The target is a glycosyltransferase subfamily 4-like N-terminal domain-containing protein from Pyrococcus furiosus, possibly a single domain of it. Its site combines strands, neighbouring helices and loops, with hydrophobic side chains lying among charged ones.

Target sequence: MDLAILSSYGLNSDGGGVKVYTQNLVKALQKRGIRLFLLIRKGEPTEVEEKLSKNQVFYVIKATRRLNKLKPKFVLSQGGWFTVIPTMIYKMLHPKAKIIHLYHTHCDPPKSVKQKIARNPSSHHL

The binder is a 114-residue nanobody, numbered sequentially rather than by an antibody scheme.

Starting sequence: DVQLQESGGGLVQAGGSLRLSCAASGSISSMFIVGWWRQAPGKEREFVARIVSGRITTLADSVKGRFTISIDSAENTLALQMNRLKPEDTAVYYCFAVLYGSYWGQGTQVTVSS

Every structure and every verdict on binding here comes from computation, not measurement. Each candidate is compared with the reference, the best design so far.

At the start, binder CDR1 rests F32 against target M1, R35 and L36, and I33 against target F37 and V48. In CDR2, R50 forms a salt bridge with target E50, I56 meets target L70, and T58 hydrogen-bonds to target R66. CDR3 residues F96, V98 and S102 join framework W104 around target E47.

## Candidate 1: R55H/T58E

Relative to the reference, R55H/T58E makes the predicted interaction weaker. CDR2 position 55 has no stable contact before or after. Binder E58 replaces the hydrogen bond to target R66 with a salt bridge, but sits near the like charge of target E50, which loses its own bridge to binder R50. That trade may explain the result, though the mutations are not separated.

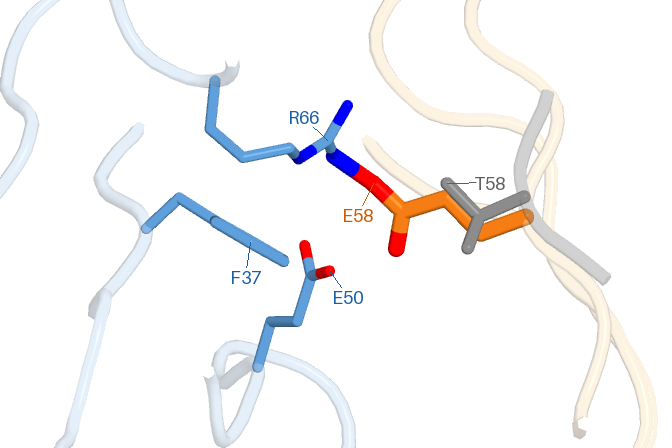
T58E beside target F37, E50 and R66, with the old side chain gray, the new one orange and target residues blue. Here and below, any dashes link polar atoms that lie close in one sampled model; the text counts only contacts that most of the models share.

## Candidate 2: F32S/T58S

With F32S/T58S, predicted affinity worsens sharply. Binder S58 keeps the hydrogen bond to target R66, whereas S32 in CDR1 retains only target R35, giving up M1 and L36. Target E47 also exchanges contact with binder V98 for W37. Losing the broad phenyl surface is the likeliest cost.

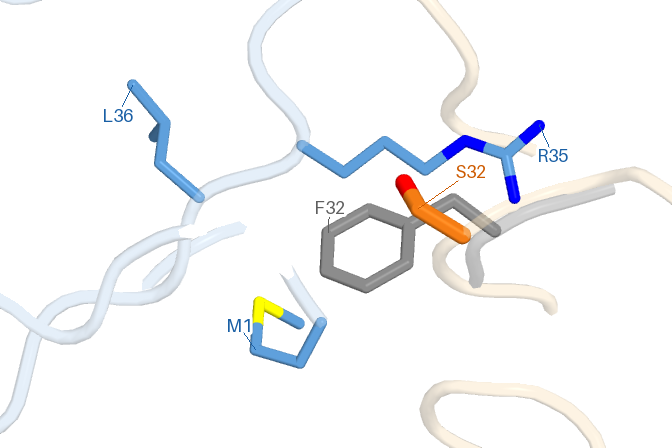
F32S beside target M1, R35 and L36.

## Candidate 3: R50Y/Y100H

As a result of R50Y/Y100H, much predicted affinity is lost. The nanobody adopts a different pose, with Y50 against target T64 in place of arginine's contacts with target F37 and E50. Binder H100 finds no lasting partner where tyrosine met target G33. Either mutation could contribute to the shift.

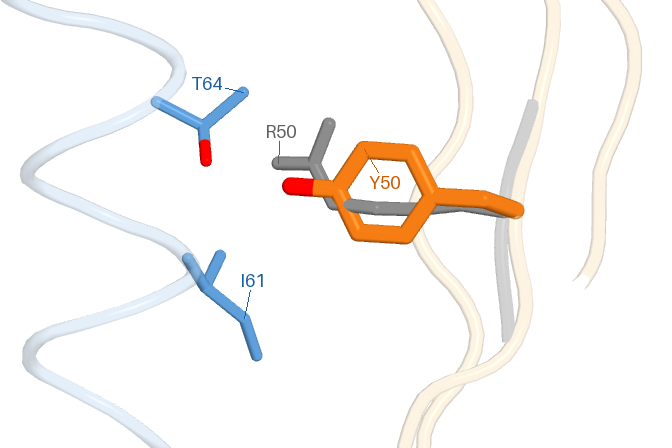
R50Y near target I61 and T64, with the old binder laid onto the new pose.

## Candidate 4: R55Y

R55Y makes the modelled interaction weaker than that of the reference. Neither side chain holds a steady contact with the target from this CDR2 position, so the contacts do not explain the loss.

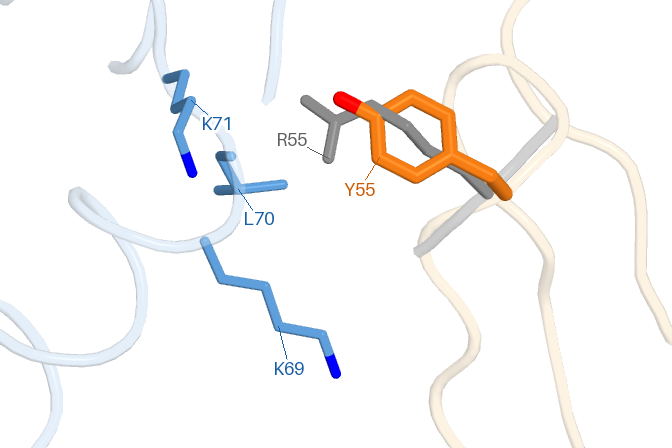
R55Y with target K69, L70 and K71.

## Candidate 5: F32H

With F32H, predicted affinity is maintained. Histidine preserves the packing against target M1, R35 and L36 and adds a hydrogen bond to the L36 backbone, while binder S30 gains a backbone hydrogen bond with target R35. A flat, polar ring apparently serves as well as a hydrophobic one. The extra bonds bring no clear advantage, and the reference keeps F32.

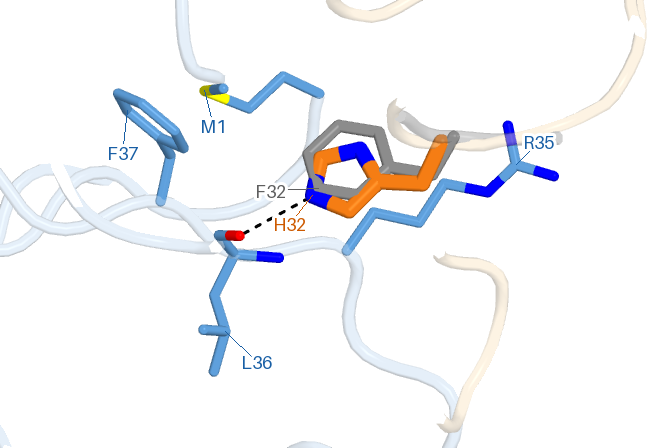
F32H beside target M1, R35, L36 and F37.

## Candidate 6: S102E

S102E costs a large share of the predicted affinity. The CDR3 serine both touches and hydrogen-bonds to target E47, and with glutamate there the binder cannot be placed reliably. A longer, negative side chain probably crowds and repels the carboxylate that the hydroxyl suited.

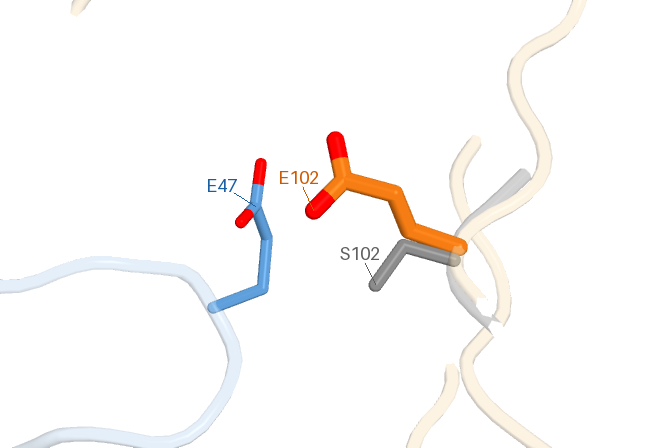
S102E with target E47.

## Candidate 7: S53K

Relative to the reference, S53K makes the predicted interaction neither stronger nor weaker. The CDR2 serine only grazes target M1, while lysine reaches the backbone of target L70 and K71 with hydrogen bonds. Binder Y100 gains contacts with target Q30 and R35, and target E47 swaps binder V98 for W37. The cost of ordering and desolvating a lysine may offset these additions, and the starting design remains the reference.

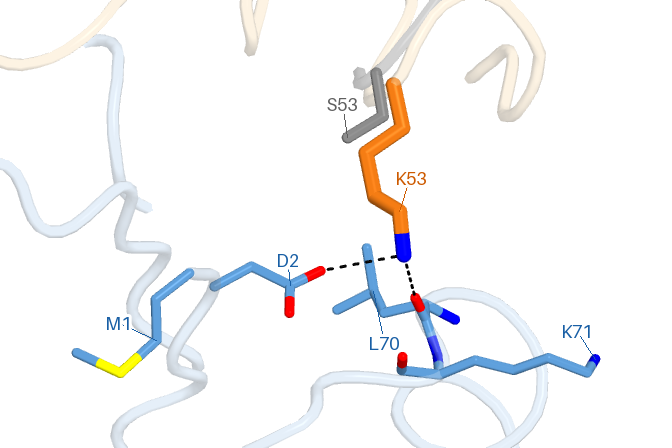
S53K among target M1, D2, L70 and K71.

## Candidate 8: S53E

With S53E, predicted affinity improves. Glutamate turns a glancing contact with target M1 into packing and a hydrogen bond to its backbone. The longer side chain plausibly brings an acceptor within reach of the start of the target chain, which could look different if this domain belongs to a longer protein. S53E is carried forward into the new reference.

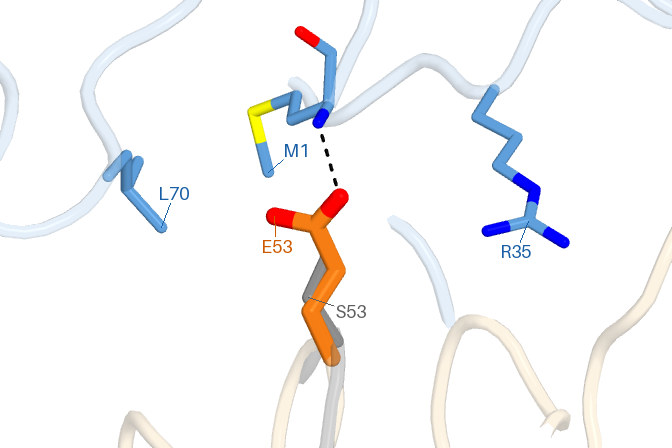
S53E beside target M1, R35 and L70.

## Candidate 9: L99V/Y100D

As a result of L99V/Y100D, predicted affinity drops steeply. In CDR3, position 99 loses its faint contact with target R35, and D100 merely brushes target Q30 where tyrosine lay against target G33. A new hydrogen bond from binder W104 to target E47 does not compensate. Negative charge on the loop that engages E47 may be unfavourable, but the branched valine could also disturb that loop.

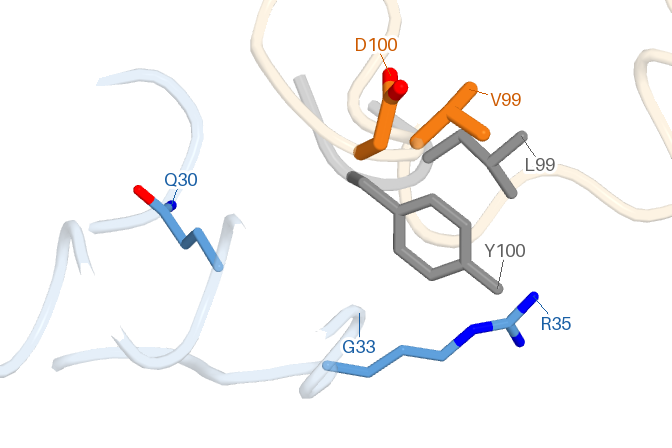
L99V/Y100D with target Q30, G33 and R35.

## Candidate 10: R50L/F96K

Against the reference, R50L/F96K makes the computed interaction far weaker, and no dependable binding pose emerges. Leucine cannot reproduce the salt bridge from binder R50 to target E50. Lysine at binder position 96 could in principle pair with target E47, but it removes the ring that lay against that residue. The two effects cannot be separated here.

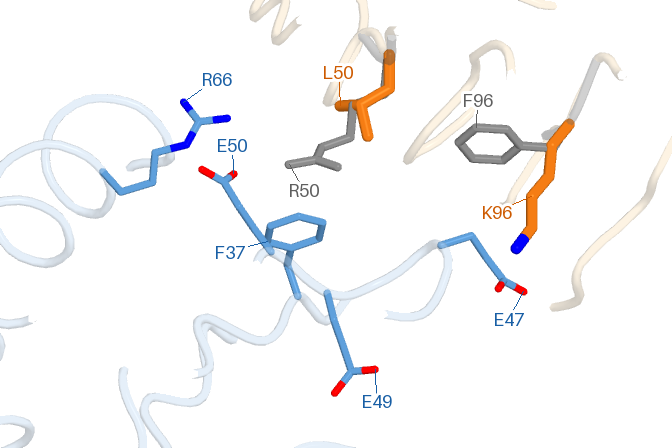
R50L/F96K laid onto the earlier pose, with target F37, E47, E49, E50 and R66.

## Candidate 11: V52I/Y100R

For V52I/Y100R, modelled affinity improves. Binder V52 only skims target M1 and L70, whereas the larger isoleucine settles against target F37, a good hydrophobic match. Binder R100 keeps the contact with target G33 and adds a hydrogen bond to the backbone of target K31, in the adjoining helix. Either change could supply the gain, and both join S53E in the reference.

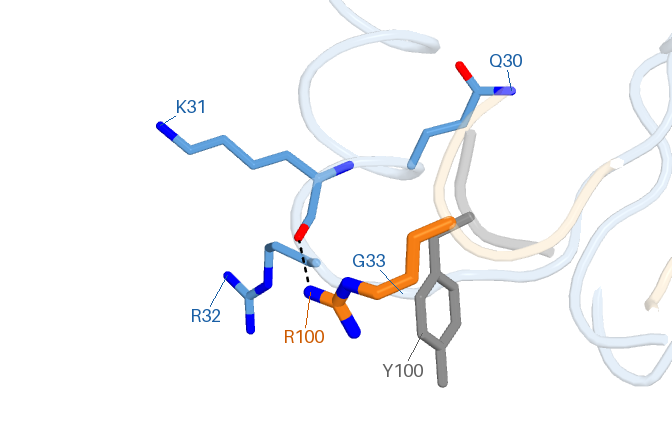
Y100R beside target Q30, K31, R32 and G33.

## Candidate 12: F32Q

F32Q brings a loss of predicted affinity. Glutamine stays against target R35 and hydrogen-bonds to the backbone of target L36, but no longer packs against M1 or L36. Histidine bonds to the same backbone, keeps the packing and carries no penalty, which suggests that ring surface is what matters here.

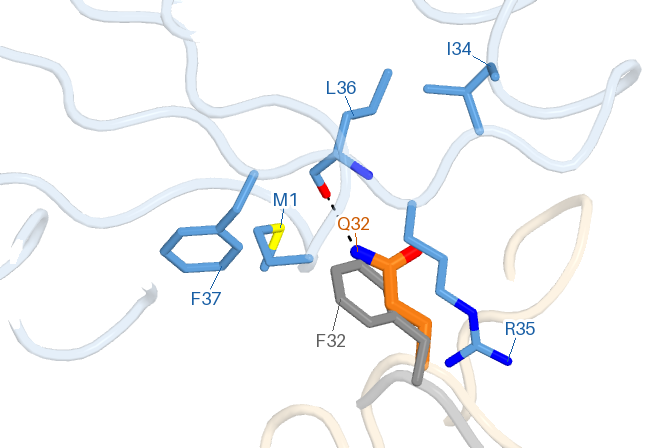
F32Q beside target M1, I34, R35, L36 and F37.

## Candidate 13: R100S

R100S leaves the predicted interaction about as strong as in the reference. Serine gives up the contacts with target K31 and G33 and only grazes target Q30, so those contacts seem dispensable. This points indirectly to V52I as the source of the earlier gain, although that mutation is not tested alone. The reference keeps R100.

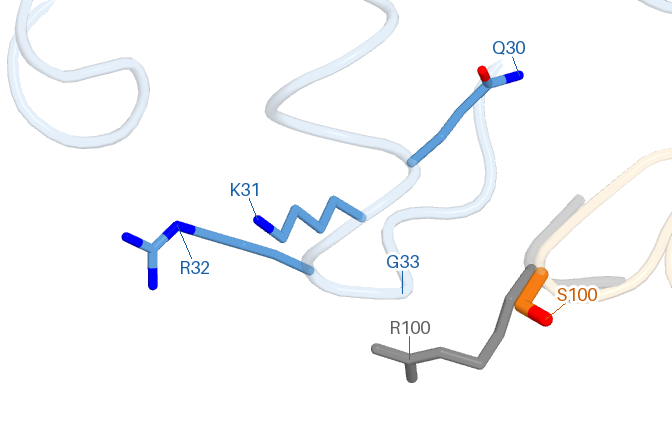
R100S with target Q30, K31, R32 and G33.

## Candidate 14: R50V

With R50V, predicted affinity worsens greatly. In the reference, binder R50 lies against target F37 and E50 and pairs with the charge of E50, while the valine variant has no trustworthy pose. This single mutation shows that the predictions depend on arginine here, despite the nearby positive charge of target R66. Valine lacks both its reach and its charge.

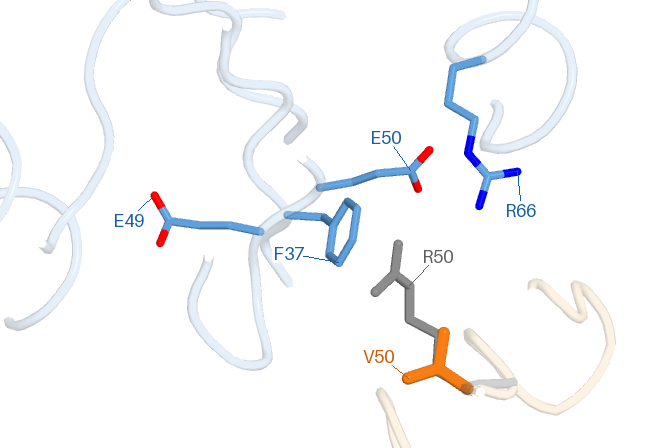
R50V laid onto the earlier pose, with target F37, E49, E50 and R66.

## Candidate 15: R100N

As a result of R100N, predicted affinity is neither gained nor lost. Like serine, asparagine trades target K31 and G33 for a light touch on Q30. Elsewhere, binder V98 leaves target E47, and binder E44 is no longer close to the like charge of target E44. Position 100 appears to tolerate small, neutral polar residues, and the reference is unchanged.

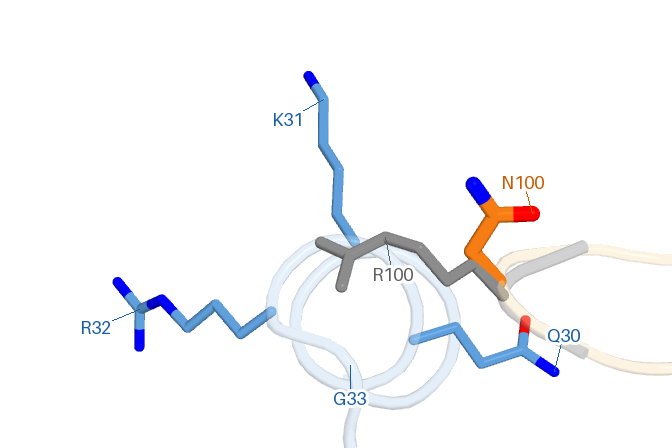
R100N with target Q30, K31, R32 and G33.

## Candidate 16: F96H

Relative to the reference, F96H weakens the predicted interaction. Histidine still meets target E47, but packing is lost between binder V98 and target E47, and between binder R50 and target E50. The larger, less polar phenylalanine may help position the surrounding side chains. A substitution tolerated at binder position 32 therefore does not transfer to position 96.

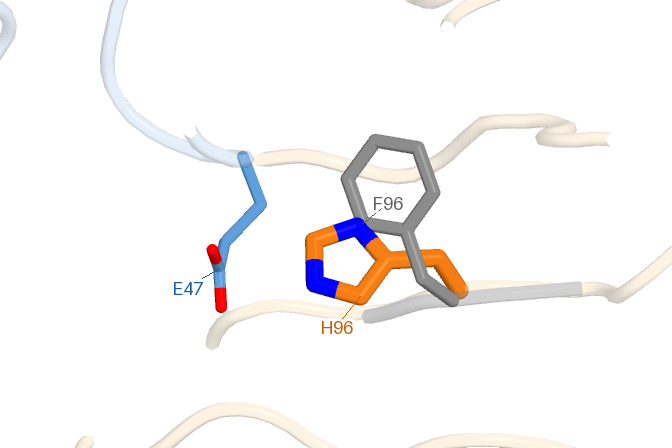
F96H beside target E47.

## Candidate 17: R50M

With R50M, computed affinity worsens severely, and the binder's placement becomes uncertain. Methionine is long and flexible and could in principle lie against target F37, but it cannot form a salt bridge with target E50. This suggests that binder position 50 needs the charged head of arginine as well as its length.

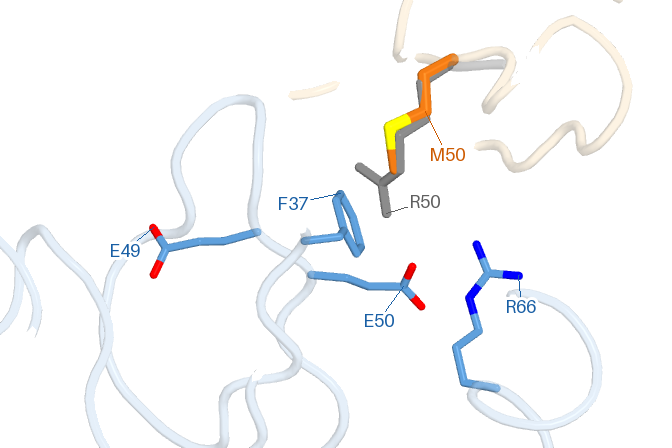
R50M laid onto the earlier pose, with target F37, E49, E50 and R66.

## Candidate 18: L99A

L99A neither adds nor removes predicted affinity. Binder L99 makes only marginal contact with target R35, and alanine makes no consistent contact, so the leucine seems to contribute little. That casts more suspicion on Y100D in candidate 9, although valine may behave differently from alanine and the reference has since changed. L99A is not carried forward.

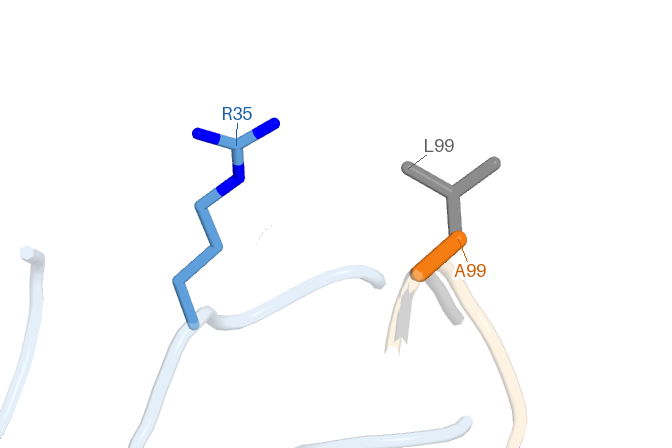
L99A with target R35.

## The resulting design

The best design is candidate 11, which carries V52I/S53E/Y100R. It is predicted to bind far better than the starting nanobody, and its interface is modelled with confidence.

Final sequence: DVQLQESGGGLVQAGGSLRLSCAASGSISSMFIVGWWRQAPGKEREFVARIIEGRITTLADSVKGRFTISIDSAENTLALQMNRLKPEDTAVYYCFAVLRGSYWGQGTQVTVSS

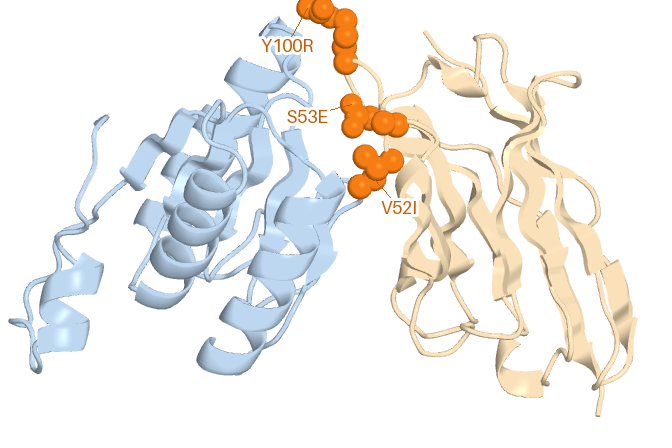
The whole final complex, with the target pale blue, the binder pale orange and the V52I/S53E/Y100R side chains as orange spheres.

## What this target wants

The predictions favor arginine at binder position 50, spanning target F37 and E50. Every candidate that replaces it fares far worse, including those with valine or methionine alone. Nearby in CDR2, they favor glutamate at 53 to reach target M1, and probably isoleucine at 52 against target F37. Binder R55 is worth keeping, and in the final model it hydrogen-bonds to the backbone of target K69 and L70. Threonine is the safer choice at binder position 58, where an acid may interfere with the salt bridge to target E50.

Around target E47, the favored arrangement is packing from binder F96, V98 and W104, with a hydrogen bond from the small S102. Glutamate at 102 and histidine at 96 are both best avoided. In CDR1, position 32 does best with a ring, phenylalanine or histidine, that covers target M1, R35 and L36.

Binder positions 99 and 100 allow more freedom. The predictions accept leucine or alanine at 99 and arginine, serine or asparagine at 100, but strongly disfavor valine at 99 combined with aspartate at 100.